The target is a glycoside hydrolase family 97 C-terminal domain-containing protein from Bacteroidota.

Target sequence: MDISKINPNNHSHVNSTLANQLALYVTMYSPLQMAADLPENYDRFPDAFQFIKDVAIDWERSIYVEAEPGQYITIARKAKESQDWYVGNVNGNDGRNSTLSLKFLDEGKSYLATVYMDGPDADYKLNPQSYKIVSGRVDSKTVLKLHSAVAGGYAISIKALNDVQQAKKVKKLKLK

Starting minibinder sequence: MTPLEFFQGTPKYIYEKGSNLPALQIYHQVFIGHMHELQHEIDNETSKKKKKEGEEEMEELIKLYGEFEELIAKYKKAEQ

A model of the two together, with the target as the first chain:
Amino acid sequence: MDISKINPNNHSHVNSTLANQLALYVTMYSPLQMAADLPENYDRFPDAFQFIKDVAIDWERSIYVEAEPGQYITIARKAKESQDWYVGNVNGNDGRNSTLSLKFLDEGKSYLATVYMDGPDADYKLNPQSYKIVSGRVDSKTVLKLHSAVAGGYAISIKALNDVQQAKKVKKLKLK
Amino acid sequence: MTPLEFFQGTPKYIYEKGSNLPALQIYHQVFIGHMHELQHEIDNETSKKKKKEGEEEMEELIKLYGEFEELIAKYKKAEQ
Repeated sequence: MDISKINPNNHSHVNSTLANQLALYVTMYSPLQMAADLPENYDRFPDAFQFIKDVAIDWERSIYVEAEPGQYITIARKAKESQDWYVGNVNGNDGRNSTLSLKFLDEGKSYLATVYMDGPDADYKLNPQSYKIVSGRVDSKTVLKLHSAVAGGYAISIKALNDVQQAKKVKKLKLK
Repeated sequence: MTPLEFFQGTPKYIYEKGSNLPALQIYHQVFIGHMHELQHEIDNETSKKKKKEGEEEMEELIKLYGEFEELIAKYKKAEQ
């Protein structure tokens, strides 16, 4: 079978929140599958679509952080030749309050995490482009609490902070 | 849980518990993404044994791809 002919853009329009759509760039492995679906959104939401500009296209390591068939999946991927990680979570029939441990990060290192998540009134039918962006310092002991809408999710870029003095200036990420 | 176990379990869950079209479309996209990930691993694999194992897994994913397509068609028809 020619896998290149299996393209989500041909037959599927995904009715999901904007945060879910960003997460697909991590969970789908290759961003080329998504590029054609969102050209108008690039101009309207440049802060949210910074994630697409940041996300890696080739991966050294992938971890299925949590998964329940047909319900939700969260994947963390480490970019090739980089210290950076990206996380994508997609949900389905139900909204969720979830907990994400960053224990996959290297011990003793600090990172800048930028979290793109559903806004408090996000709804894939009524308000699919409601989103929230927060950023802050994280490490391997960090645990995040996240709310996701029906057909919602979150995307996270996690970029290494290699200068210890600069890392201390970055405020700790708080998500309750 | 392995990626194959997750994807084999997803149609079973949908048959038993139901779904909605957006959720089904989301998991279809994730599944296609995994197929591409596996193909990249196969293309870059130098071990004949591991390459064959990957190709056998891809054969299972191709069967599942057909099953996902049938489910999506069914749910689109039901929403009319």

All structures and binding effects described here are computed predictions, not measurements.

The first variant makes the swap I26L in the binder's second helix, where Ile26 rests against target Ser16, Val90 and Ala151. The predicted effect is negative, and the starting sequence remains the working design. No reliable binding pose emerges, but the site may depend on isoleucine's shape, since leucine is the same size and branches farther from the backbone.

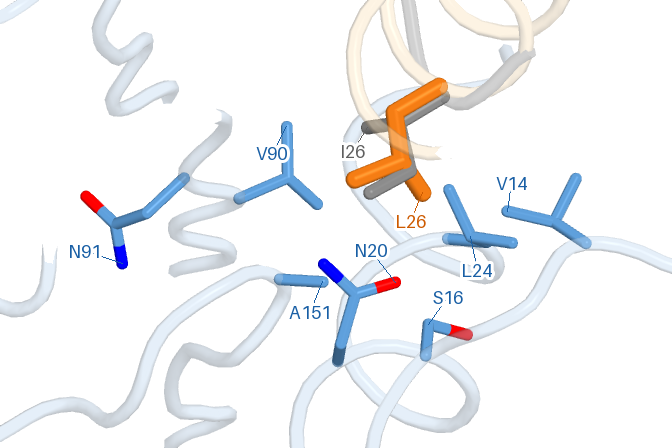
I26L near target Ser16, Val90 and Ala151, with the old side chain gray, the new one orange and target residues blue. The close-ups each come from a single predicted structure, whose polar contacts are dashed; the discussion ignores those that don't recur across predictions.

Y13F and S19N come together. Tyr13, in the first helix, lies against target Pro69, Gly70 and Gln71, while loop residue Ser19 hydrogen-bonds to target Asn93. The modelled interaction gets weaker. With no dependable pose, the missing tyrosine hydroxyl cannot be separated from the altered loop as a cause.

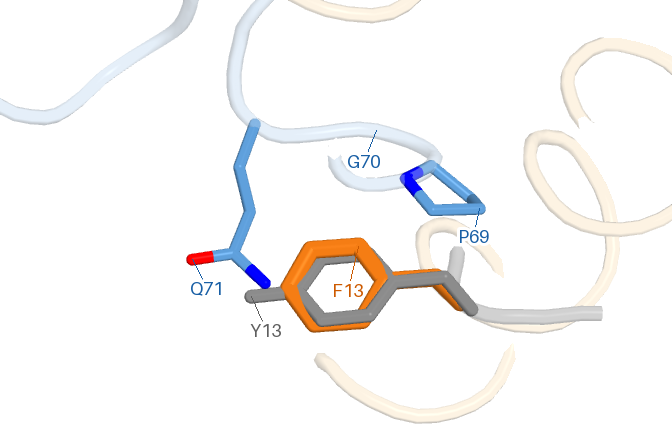
Y13F beside target Pro69, Gly70 and Gln71.

Another variant pairs P3V with I26V. Pro3 touches target Tyr64 from the first helix, and Ile26 meets target Ser16, Val90 and Ala151. The pair is predicted to be damaging, and the binder's placement is uncertain. The shorter valine may underfill the site at 26, although P3V could also be responsible.

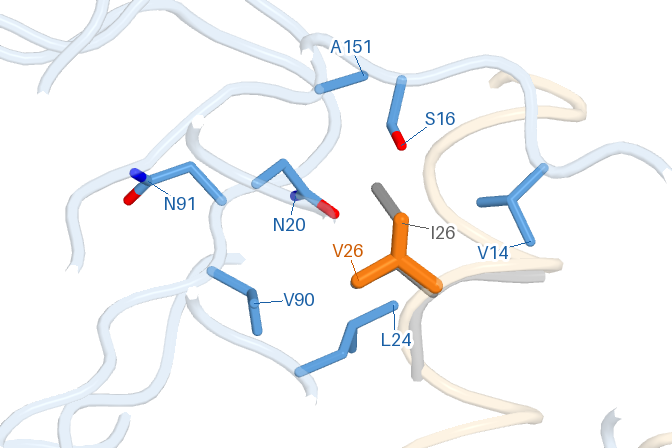
I26V near target Ser16, Val90 and Ala151.

E37T replaces a second-helix glutamate that contacts target Tyr29 and forms a salt bridge with target Arg77. This variant is inferior by the score. Threonine keeps the Tyr29 contact and hydrogen-bonds to Arg77, but a neutral hydroxyl is probably a poor substitute for the charge pair.

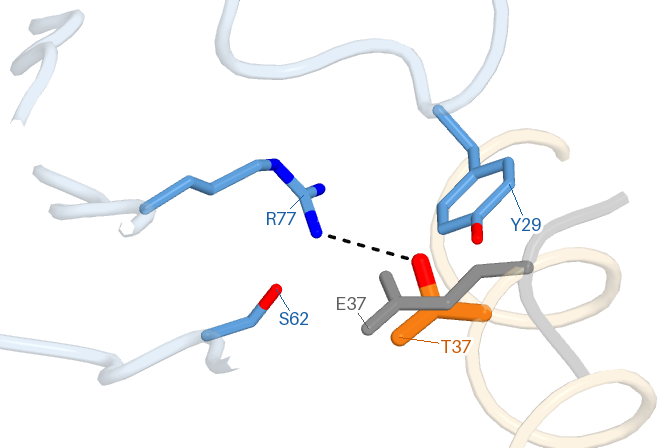
E37T with target Tyr29, Ser62 and Arg77.

A23D alters a second-helix alanine that sits against target Gly92. The swap is predicted to destabilize the complex. Aspartate reaches both Gly92 and Asn93, while binder Ile26 loses target Ser16. Holding a carboxylate against this loop without a charged partner may cost more than the extra contact returns.

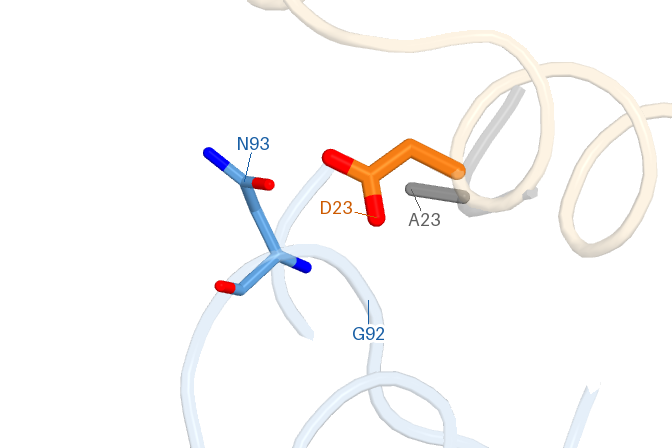
A23D beside target Gly92 and Asn93.

In the loop before the second helix, N20T changes an asparagine that hydrogen-bonds to target Asn93. The modelled interaction gets much stronger, and this variant becomes the working design. Thr20 bonds to Asn93 through both side chain and backbone, and binder Phe6 gains target Tyr72, although a few contacts elsewhere lapse. The shorter, branched residue plausibly holds the loop in a shape suited to the double bond to Asn93.

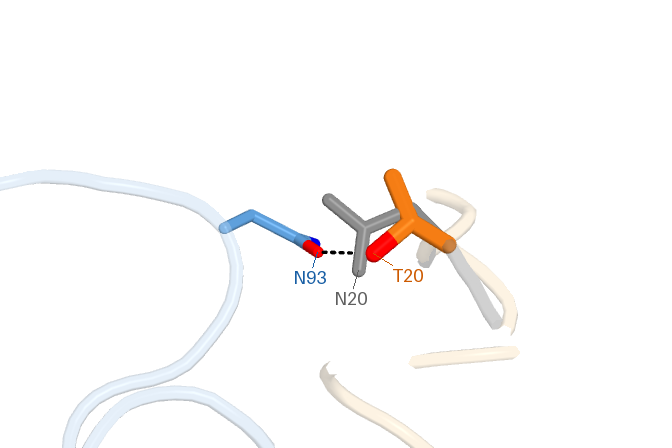
N20T beside target Asn93.

V30I enlarges a second-helix valine nestled against target Thr27 and Ile73. Its predicted effect is negative. Isoleucine keeps Thr27 and reaches Leu24 and Val90, but loses Ile73, and binder Phe6, Ile26 and Gln39 each give up a contact. Even one added carbon seems enough to shift the helix.

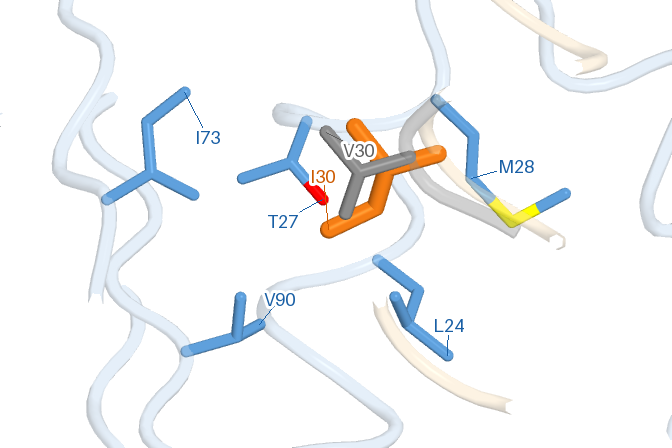
V30I among target Leu24, Thr27, Ile73 and Val90.

E5T and A23P are combined next. Glu5, in the first helix, only grazes target Pro69, and Ala23 contacts target Gly92. The combination is predicted to be severely damaging. Thr5 remains peripheral, whereas Pro23 extends to target Asn93. Binder Gly18 gains a backbone hydrogen bond to Asn93, but Thr20 loses both of its own. Proline distorting the neighboring loop is a likely explanation, though its effect is not isolated.

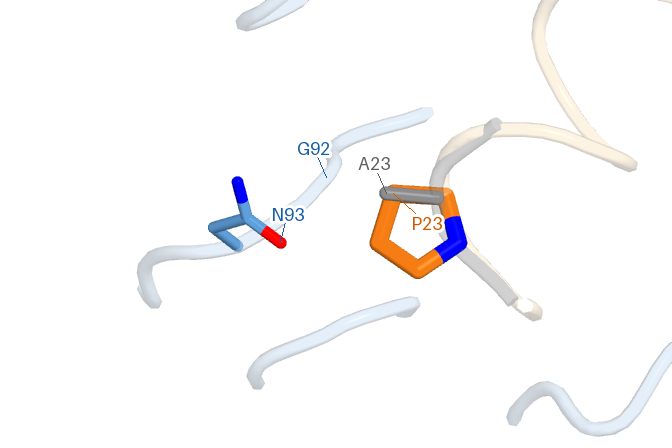
A23P beside target Gly92 and Asn93.

F6A removes a first-helix ring that contacts target Ala67, Glu68, Pro69, Tyr72 and Ile73. The result is far inferior by the score. Alanine touches only target Tyr64, and binder Phe7 moves onto Ile73. That rearrangement apparently cannot replace the broad nonpolar surface of the original ring.

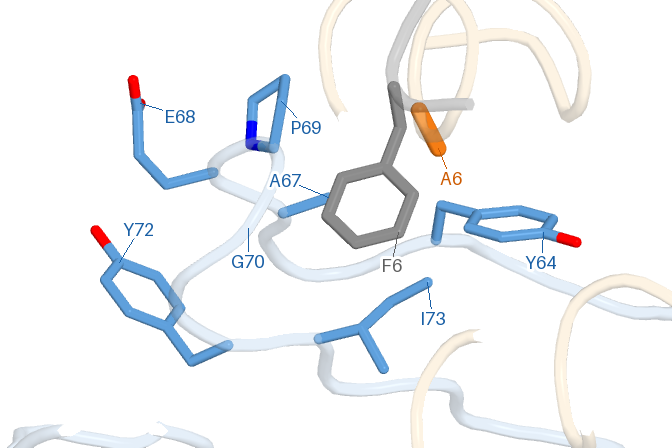
F6A with target Tyr64, Ala67, Pro69, Tyr72 and Ile73.

I26F returns to Ile26, which in the working design contacts target Asn20, Val90 and Ala151. The modelled interaction gets weaker. Phenylalanine adds target Leu24 and Asn91, but binder Thr20 loses a hydrogen bond to Asn93, and binder Tyr27 leaves Gly92. The ring probably displaces its neighbors, consistent with a site that fits isoleucine closely.

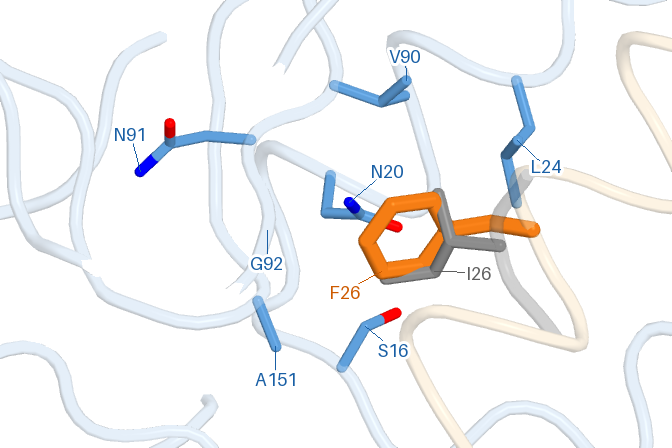
I26F among target Asn20, Leu24, Val90, Asn91 and Ala151.

V30Y puts an aromatic side chain where Val30 meets target Thr27 and Ile73. It is predicted to destabilize the complex greatly. Tyrosine retains both partners and adds Ile75, yet binder Phe6, Tyr13 and Tyr27 each lose a contact. As with isoleucine, the likely problem is crowding, here from a much larger group.

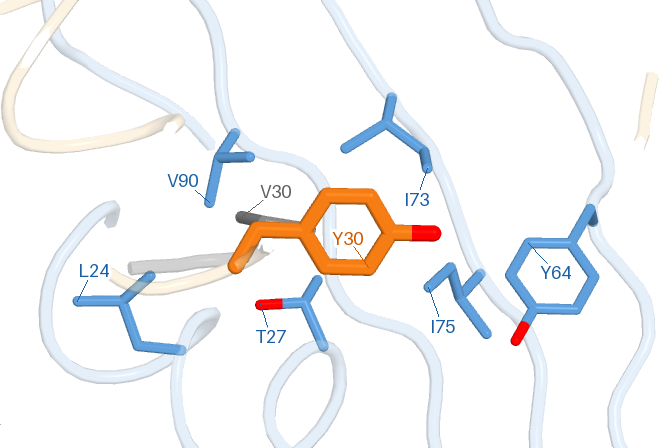
V30Y among target Thr27, Ile73 and Ile75.

At the start of the second helix, P22V replaces a proline lying against target Asn15 and Tyr124. The swap is predicted to be advantageous and joins N20T in the working design. Valine keeps Tyr124 and trades Asn15 for Ser16 and Ala151, while binder Ile26 and Gln29 regain target Ser16 and Val14, respectively. Its nonpolar branches may seat this end of the helix more snugly.

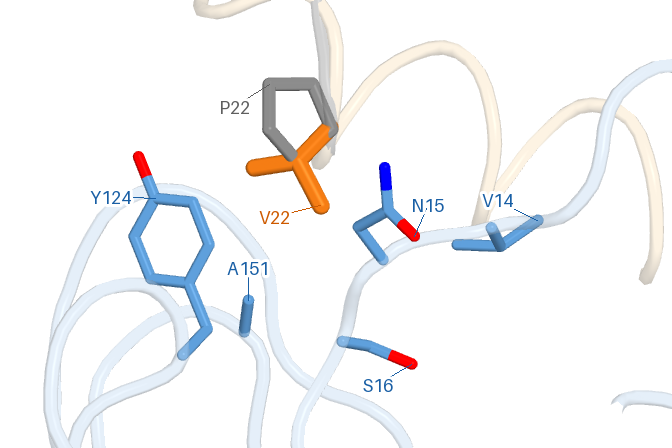
P22V with target Asn15, Ser16, Tyr124 and Ala151.

Q29L changes a second-helix glutamine in contact with target Val14 and Met28. It is predicted to be tolerated, with essentially no change, and is not carried forward. Leucine adds target Pro8 and Leu24, and the contacts do not explain why this extra nonpolar packing brings no gain.

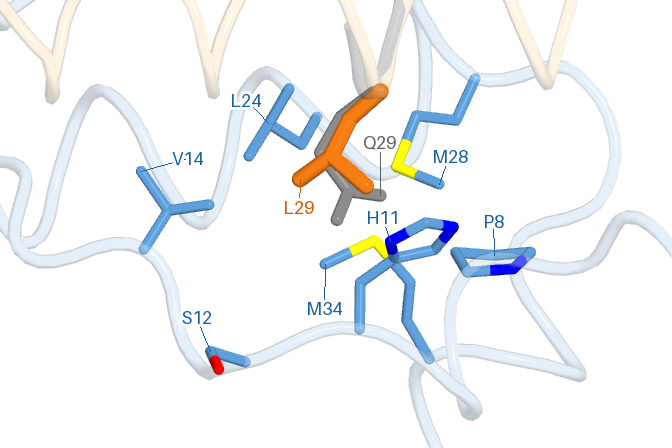
Q29L among target Pro8, Val14, Leu24 and Met28.

M1I is tested with M35G. The terminal Met1 touches target Ala67 and Pro69, and Met35, in the second helix, touches target Ile3 and Ile6. The predicted effect is neutral, so the working design keeps both methionines. Ile1 preserves its contacts, Gly35 all but loses its own, and binder Ile62 picks up target Lys5. Neither methionine appears essential, though opposing effects could cancel.

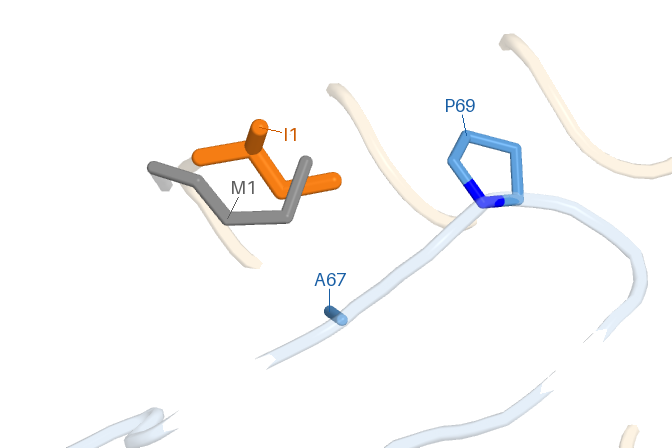
M1I beside target Ala67 and Pro69.

H28F and H34R both fall in the second helix, where His28 contacts target His11 and His34 hydrogen-bonds to target Tyr64. Together they are predicted to stabilize the complex, and both are kept. Phe28 stays against His11, while Arg34 gives up the hydrogen bond and only brushes Tyr64. A larger, less polar ring may cover His11 better, but the contacts offer no clear explanation, and neither swap can be credited alone.

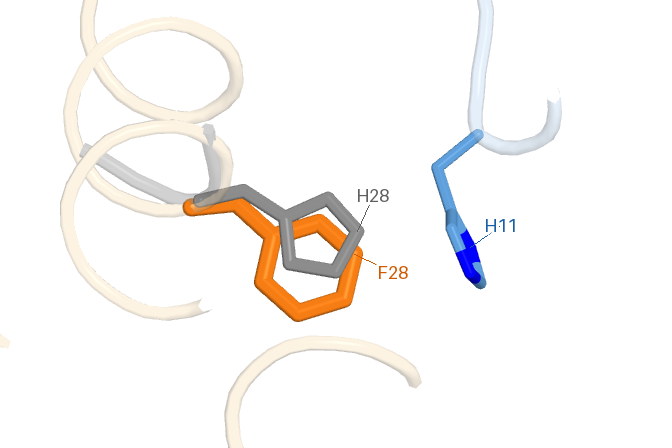
H28F beside target His11.

The best design carries N20T, P22V, H28F and H34R. It has a confidently modelled interface and is predicted to bind far better than the starting design.

Final sequence: MTPLEFFQGTPKYIYEKGSTLVALQIYFQVFIGRMHELQHEIDNETSKKKKKEGEEEMEELIKLYGEFEELIAKYKKAEQ

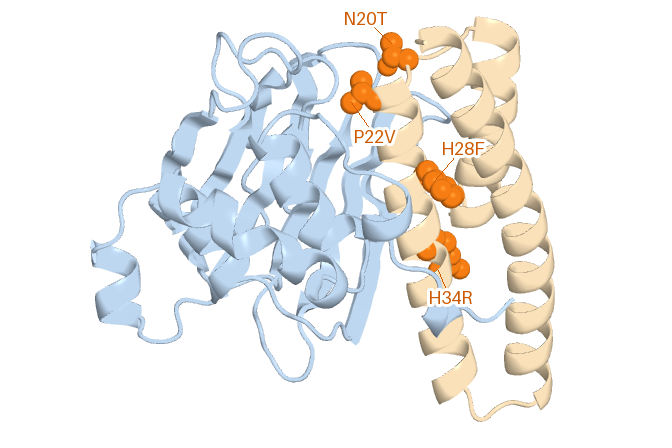
The final complex, with the target pale blue, the binder pale orange and side chains that differ from the start as orange spheres.

Against this target, the predictions favor an aromatic ring at binder position 6, covering the target surface from Ala67 to Ile73, and closely fitted aliphatic residues along the second helix: valine at 22 against Tyr124 and Ala151, isoleucine at 26 against Val90, and valine at 30 against Thr27 and Ile73. They also favor threonine at 20, hydrogen-bonded twice to target Asn93, a small neutral residue at 23 against target Gly92, and glutamate at 37 paired with target Arg77. Binder Tyr13 and Tyr27 meet target Gly70 and Gln71, although neither is tested alone, and Phe28 and Arg34 are supported only as a pair. Positions 1, 29 and 35 appear more permissive.

The changes to avoid, by these predictions, are removing the ring at 6 or the charge at 37, reshaping 26, enlarging 30, and placing aspartate or probably proline at 23. Additional contacts at one position seem to offer little when they disturb the neighboring ones.